# Shaping a nanobody to a helical patch on a ParB/Sulfiredoxin domain

An arginine stands at the end of a helix, beside a stretch of exposed valine, isoleucine and leucine side chains. This charged landmark and its nonpolar neighbours form our site on the target, a ParB/Sulfiredoxin domain-containing protein from Wellingtonvirus. All structures and binding outcomes here are computer predictions, and none has been measured.

Target: MSQSELAAYAESYRSDNNDGSEFFFPAHEGHWEERVLHPSDFSDLWSTSAEAREYLEAEIRMRVKDELPHADFVDMLRHGVKCAVIATCINGRYRLWDGHHRVATAIIRNEPITAVVGYRCLSQVI

Starting nanobody: QVQLVESGGGSVQAGGSLRLSCAASGRTDDTAVLAWFRQAPGKERENVAVIYVDFPVTYYAESVKGRFTISRDNAKNTVYLQMNSLKPEDTAVYYCAAYDLSTLKSFKPENVAYWGQGTQVTVSS

The two are predicted to dock like this:
Amino acid sequence: MSQSELAAYAESYRSDNNDGSEFFFPAHEGHWEERVLHPSDFSDLWSTSAEAREYLEAEIRMRVKDELPHADFVDMLRHGVKCAVIATCINGRYRLWDGHHRVATAIIRNEPITAVVGYRCLSQVI
Amino acid sequence: QVQLVESGGGSVQAGGSLRLSCAASGRTDDTAVLAWFRQAPGKERENVAVIYVDFPVTYYAESVKGRFTISRDNAKNTVYLQMNSLKPEDTAVYYCAAYDLSTLKSFKPENVAYWGQGTQVTVSS
């Protein structure tokens, strides 16, 4: 995908989990690429498999409480993550715009995950 | 055909421990979620613990958290319930149950696809 296609795709997710930090910059201000990331790249979210498991168990409990299907979470844990997540990276640290269930799953499975990653292009003033 | 057979029930003093076993034969890939239920006299059947047999996701009722542990041995197609610090209120018939993953919405007893025969647990004070 082109830079403009990747940026437009990522922009559609910028508001979903926006914490107001510098990681949530307008997508057109960044350079985007597809990458393979590893569980350790997301240690700021969940540093252990146990923490990631607790997150997914809480999500399953919410679905059970509301009588909602959750086979999709179970299928992902069983078969692995198939869809890329969306993240930004500043100084080697990552923030997710989208894909919290997928990252938690990758950590539990101790497996790499595909990501669309944005880097802020601060030298683009002129 | 899926069959669930419980064992390990019995009588024990309060504060004691028991380990229940559920031998699950004839499982398919879809029968990937197993559970323990219990029914005390005059009460409705309630979920105690759930395990997803292919990966380490579990659920526990609040009344048993920290005291009961659900586990699996996939080589033997067996699920266990380790019950520690038992209380008289844990007295019940304990049932093994299996859900079909494709239709699973909640852990209510009406969603259970297959039931075991039950095993009695009695905790005396």

Numbering runs sequentially along each chain and follows no antibody scheme. The arginine is the target's Arg78, and it initially forms salt bridges with the binder's Asp29 (CDR1) and Asp54 (CDR2). Other CDR2 side chains meet the target's Glu57, Arg61, His70, Val74 and Leu77, while CDR3 covers the region from Val64 to Val74.

Every change is in the binder. Each mutant is made from, and compared with, the best design so far, called the parent.

## 1. Tyr52→Lys + Phe55→Tyr + Ser106→Asn

Predicted binding is much weaker. In the parent's CDR2, Tyr52 hydrogen-bonds to the target's His70 and rests on Val74, while Phe55 lies against Val74 and Leu77. Ser106, in CDR3, only grazes the target's Glu67. The model cannot place the mutant reliably. Bringing a charge and a hydroxyl to a nonpolar surface is a plausible cause.

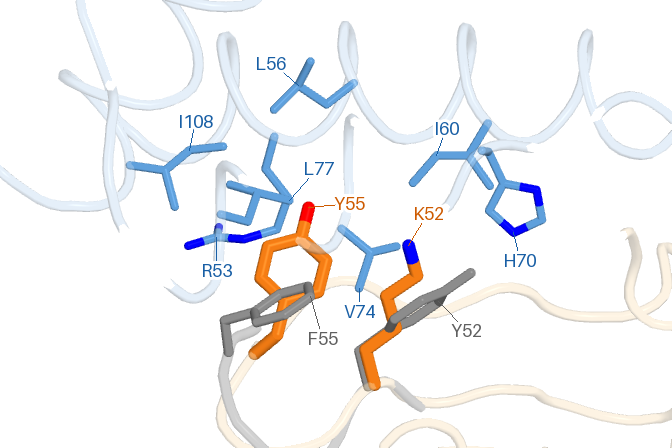
Phe55→Tyr and Tyr52→Lys, overlaid on the parent's pose near target His70, Val74 and Leu77, with old side chains gray, new ones orange and target residues blue. In every panel, a dashed line is a polar contact in that particular model; some don't hold up in repeat predictions, and the text doesn't count them.

## 2. Tyr52→Met

Predicted affinity increases, and this mutant becomes the parent. Met52 gives up the hydrogen bond to the target's His70 and settles against Ile60, Val74 and Leu77. The binder shifts, bringing its Tyr59 onto the target's Ile60, Leu104 onto Val74 and Phe107 onto His70. Better nonpolar packing apparently outweighs both the lost hydrogen bond and the loss of Asp54's salt bridge to the target's Arg78.

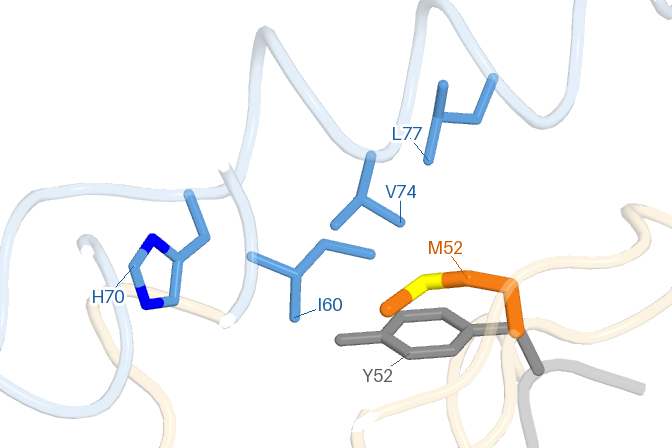
Tyr52→Met among target Ile60, His70, Val74 and Leu77.

## 3. Ala32→Val + Pro56→Asn + Leu104→Val

This mutant is expected to be a stronger binder, and all three changes carry forward. In CDR1, Val32 presses on the target's Val74, which alanine hardly reached. In CDR2, Pro56 had a backbone hydrogen bond with the target's Arg53 and touched Ile108; Asn56 makes backbone hydrogen bonds with Glu57 and Arg61 instead. The shorter Val104, in CDR3, leaves the target's His70 and Val74.

The pose moves again. The binder's Asp54 regains its salt bridge, and its Lys65 is no longer near the like charge of the target's Arg61. No single change can be given the credit.

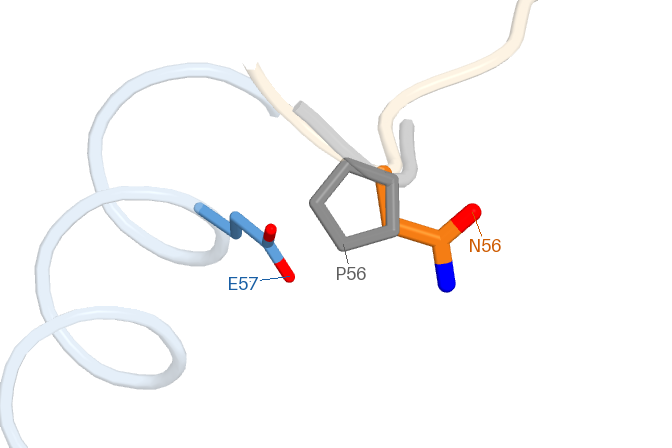
Pro56→Asn beside target Glu57, with the old binder overlaid on the new pose.

## 4. Thr31→Gln + Asp54→Glu + Val57→Tyr

The mutant is far less likely to bind, by the model, which finds no dependable pose. In the parent, Thr31 has a backbone hydrogen bond with the target's Arg78, Asp54 links Arg53 and Arg78, and Val57 fits against Glu57, Ile60 and Arg61. All three replacements are larger, so crowding may be responsible. Glutamate keeps aspartate's charge but holds it one carbon farther out.

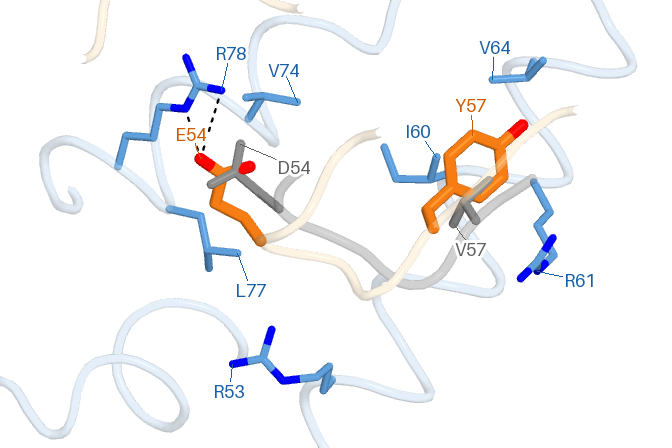
Asp54→Glu and Val57→Tyr near target Arg53, Ile60, Arg61 and Arg78.

## 5. Val53→Leu + Leu101→Tyr + Phe107→Leu

Predicted affinity decreases sharply. In CDR3, Leu101 covered the target's Ala71, Val74 and Asp75; tyrosine adds a hydrogen bond to Asp75 but loses Val74. Leu107 touches the target's Leu68 in place of Val64 and His70, and position 53 in CDR2 loses its faint contact with Arg78. The new hydrogen bond seems a poor trade for the lost packing.

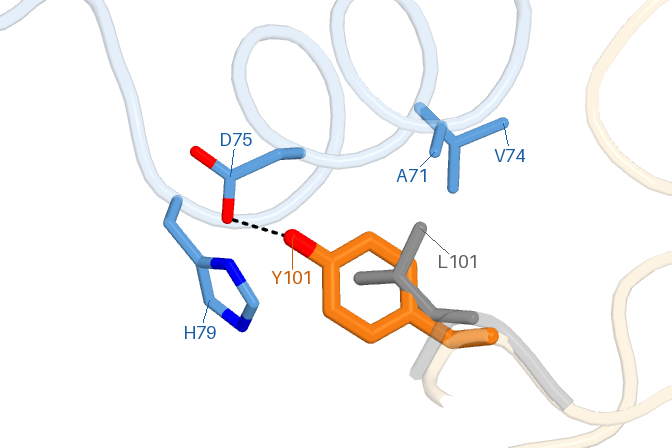
Leu101→Tyr beside target Ala71, Val74, Asp75 and His79.

## 6. Val57→Arg + Leu101→Arg + Val104→Phe

This combination is greatly inferior by the score and has no trustworthy pose. Arginines replace side chains that rested on the target's Ile60 and Val74, and a large ring replaces a valine that just reached Ala71. Although the target's Glu57 and Asp75 offer opposite charges nearby, burying arginine is costly, and the target's Arg61 may repel the one at position 57.

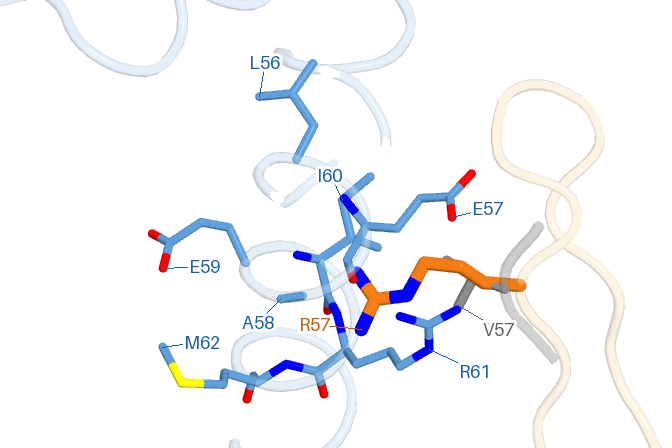
Val57→Arg, overlaid on the parent's pose near target Glu57, Ile60 and Arg61.

## 7. Asp54→Thr + Leu101→Val + Phe107→Tyr

The model rates binding as much less likely and cannot settle on a pose. Threonine cannot reproduce Asp54's salt bridge to the target's Arg78. Valine has less reach than leucine toward Ala71 and Val74, and tyrosine adds a hydroxyl to the ring that lay on Val64 and His70. Any of these could contribute.

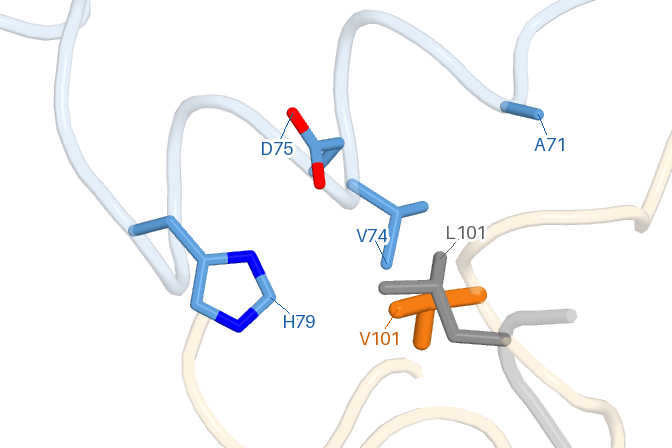
Leu101→Val near target Ala71, Val74, Asp75 and His79.

## 8. Met52→Phe

A much weaker binder is expected. In the current parent, Met52 lies against the target's Ile60 and His70. Phenylalanine keeps Ile60 and reaches Val64 and Pro69, but loses His70. The binder's Phe107 also moves from His70 to Pro69. Losing cover on the histidine may matter, although the contacts do not readily explain so large a drop.

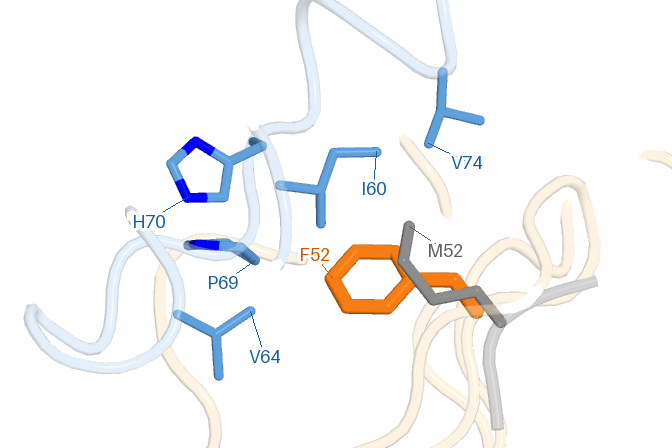
Met52→Phe among target Ile60, Val64, Pro69, His70 and Val74.

## 9. Val53→Leu + Leu101→Ile + Phe107→Ile

Predicted binding is weaker. Ile101 keeps the target's Val74 and Asp75 but loses Ala71. Ile107 only brushes Leu68, leaving Val64 and His70, and Leu53 has no lasting contact. The binder's Asp54 gains a contact with Val74. As in mutant 5, a branched side chain appears unable to cover the surface that the Phe107 ring does.

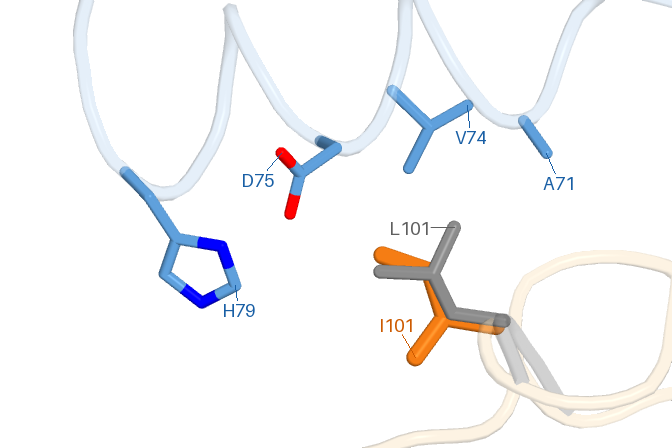
Leu101→Ile beside target Ala71, Val74, Asp75 and His79.

## 10. Thr31→Ile + Met52→Phe + Val104→Leu

The mutant is superior by the score and becomes the parent. Phe52 now spans the target's Ile60, Val64, His70 and Val74. Leu104, the starting residue restored, lies on His70 and Ala71, where valine made only slight contact. Ile31 preserves the backbone hydrogen bond with the target's Arg78, and neighbouring Val32 now leans on that arginine too.

Compare mutant 8, where Phe52 alone fares badly. Its value evidently depends on Ile31, Leu104 or both, perhaps because they help seat the ring against the target's His70.

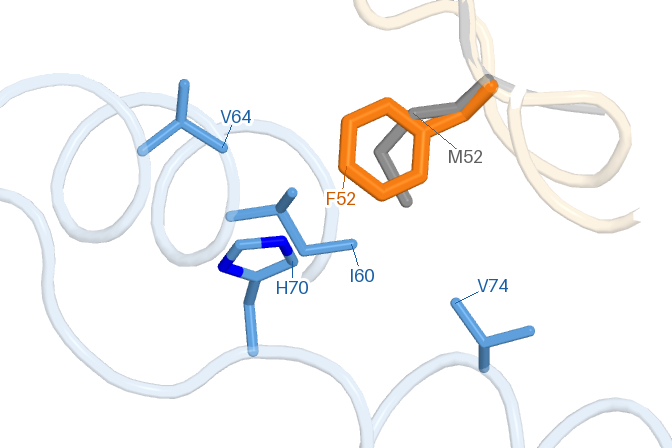
Met52→Phe among target Ile60, Val64, His70 and Val74.

## 11. Asp30→Arg + Phe55→Leu + Leu101→Met

Predicted affinity falls steeply. The parent's Phe55 nestles among the target's Leu56, Glu57, Ile60, Phe73, Val74 and Leu77, whereas leucine retains only Leu77. Met101 keeps Val74 and exchanges Asp75 for Ala71. In CDR1, Arg30 loses aspartate's slight contact with the target's Arg78, and Val32 also leaves it. The underfilled pocket at position 55 is the likeliest cause, though it is not tested alone.

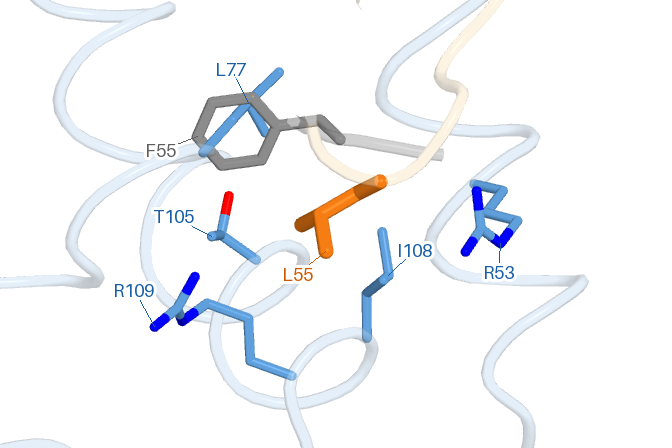
Phe55→Leu near target Arg53, Leu77 and Ile108, with the old binder overlaid on the new pose.

## 12. Val53→Asn

Predicted binding is essentially unchanged, and the parent stays. Both valine and asparagine merely skim the target's Arg78. A side chain so little involved can apparently turn polar at little cost.

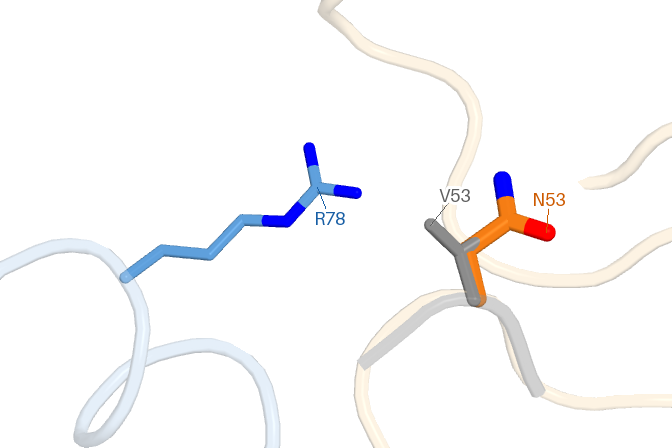
Val53→Asn near target Arg78.

## 13. Ile31→Tyr + Asn56→Ser + Tyr59→His

This mutant is expected to bind far more weakly. Tyr31 keeps the backbone hydrogen bond with the target's Arg78, and His59, in CDR2, adds Arg61 to tyrosine's contact with Val64. Ser56, however, loses the backbone hydrogen bonds with Glu57 and Arg61.

The binder shifts: its Phe52 slides from the target's Val64 and His70 toward Leu77, Asp54 loses its bond with Arg53, and Lys65 again approaches the positive Arg61. These contacts together suggest a less well seated CDR2.

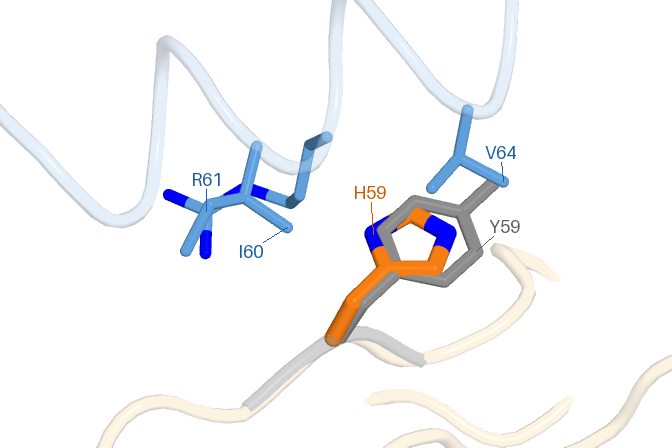
Tyr59→His near target Ile60, Arg61 and Val64, with the old binder overlaid on the new pose.

## 14. Ile31→Phe + Phe52→Leu + Asp54→Glu

By the score, this mutant is far inferior, and its placement is uncertain. Leucine offers less surface than the ring that spanned the target's Ile60, Val64, His70 and Val74. Positions 31 and 54, both bonded to Arg78 in the parent, grow larger. Asp54→Glu is shared with mutant 4, which casts suspicion on it without isolating it.

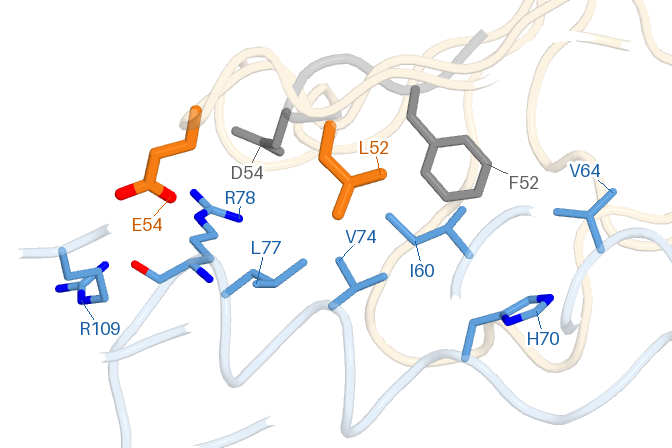
Phe52→Leu and Asp54→Glu near target Ile60, His70, Val74 and Arg78.

## 15. Asp54→Glu + Phe55→Gly + Leu104→Tyr

Binding is much less likely, by the model, and no convincing pose emerges. Glycine removes the ring that sat beside the target's Phe73 and Leu77, and probably loosens CDR2. Glutamate again lengthens the partner of Arg78, while tyrosine adds bulk where Leu104 met His70 and Ala71.

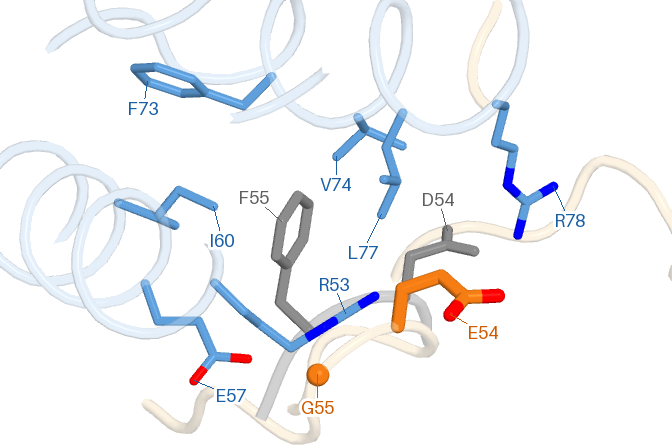
Phe55→Gly and Asp54→Glu, overlaid on the parent's pose near target Phe73, Val74, Leu77 and Arg78.

## 16. Phe52→His + Val53→Ile + Leu104→Met

Predicted affinity stays about level, so the parent is retained. His52 gives up the target's Ile60, Val64 and Val74 but stays on His70 and hydrogen-bonds to it. Met104 reproduces leucine's contacts with His70 and Ala71, and Ile53 remains marginal. The polar bond may offset the lost packing.

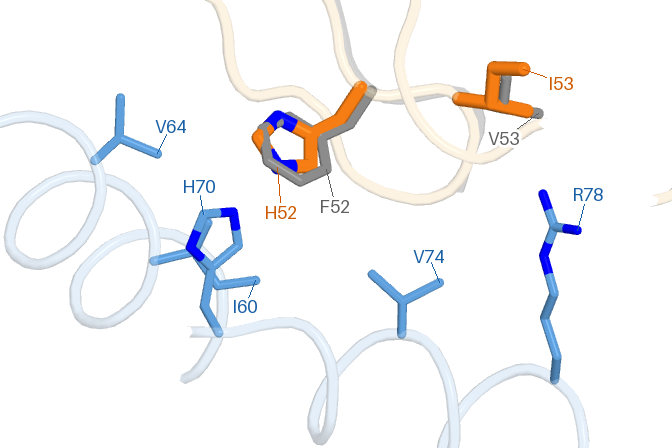
Phe52→His and Val53→Ile near target Ile60, Val64, His70, Val74 and Arg78.

## What the target wants

The best design is mutant 10, which has a confidently modelled interface and is expected to be a much stronger binder than the start. Its net changes are Thr31→Ile + Ala32→Val + Tyr52→Phe + Pro56→Asn.

Final nanobody: QVQLVESGGGSVQAGGSLRLSCAASGRTDDIVVLAWFRQAPGKERENVAVIFVDFNVTYYAESVKGRFTISRDNAKNTVYLQMNSLKPEDTAVYYCAAYDLSTLKSFKPENVAYWGQGTQVTVSS

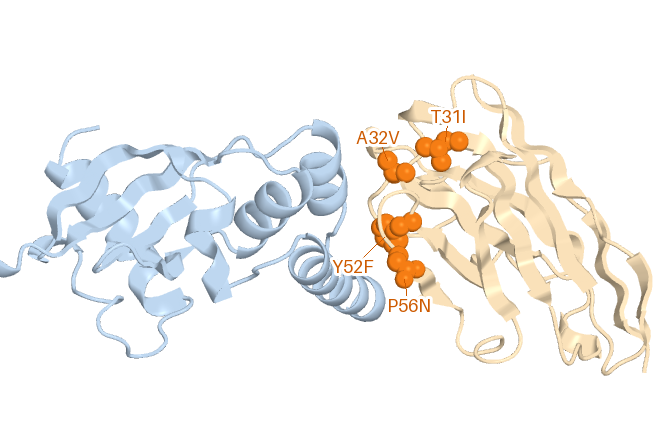
The final complex, with the target pale blue, the binder pale orange and side chains that differ from the start as orange spheres.

The predictions favor close-fitting nonpolar side chains over the target's Ile60, Val64, His70, Val74 and Leu77. The binder's Phe55 makes the broadest contact, supported by Phe107, Leu101, a compact Val57 and Val32. Position 52 depends on its surroundings: methionine improves on tyrosine, phenylalanine helps when accompanied by Ile31 and Leu104, and histidine holds level alongside Ile53 and Met104. Position 53 tolerates some variety.

Around this core, the predictions favor Asp54 paired with the target's Arg78, backbone hydrogen bonds from CDR1 to the same arginine, and Asn56 beside the target's Glu57 and Arg61.

They disfavor positive charges at binder positions 52, 57 and 101, large rings at 57 and 104, and replacement of Asp54, Phe55, Leu101 or Phe107. These warnings come from combined changes, so they are firmer as a pattern than for any single residue.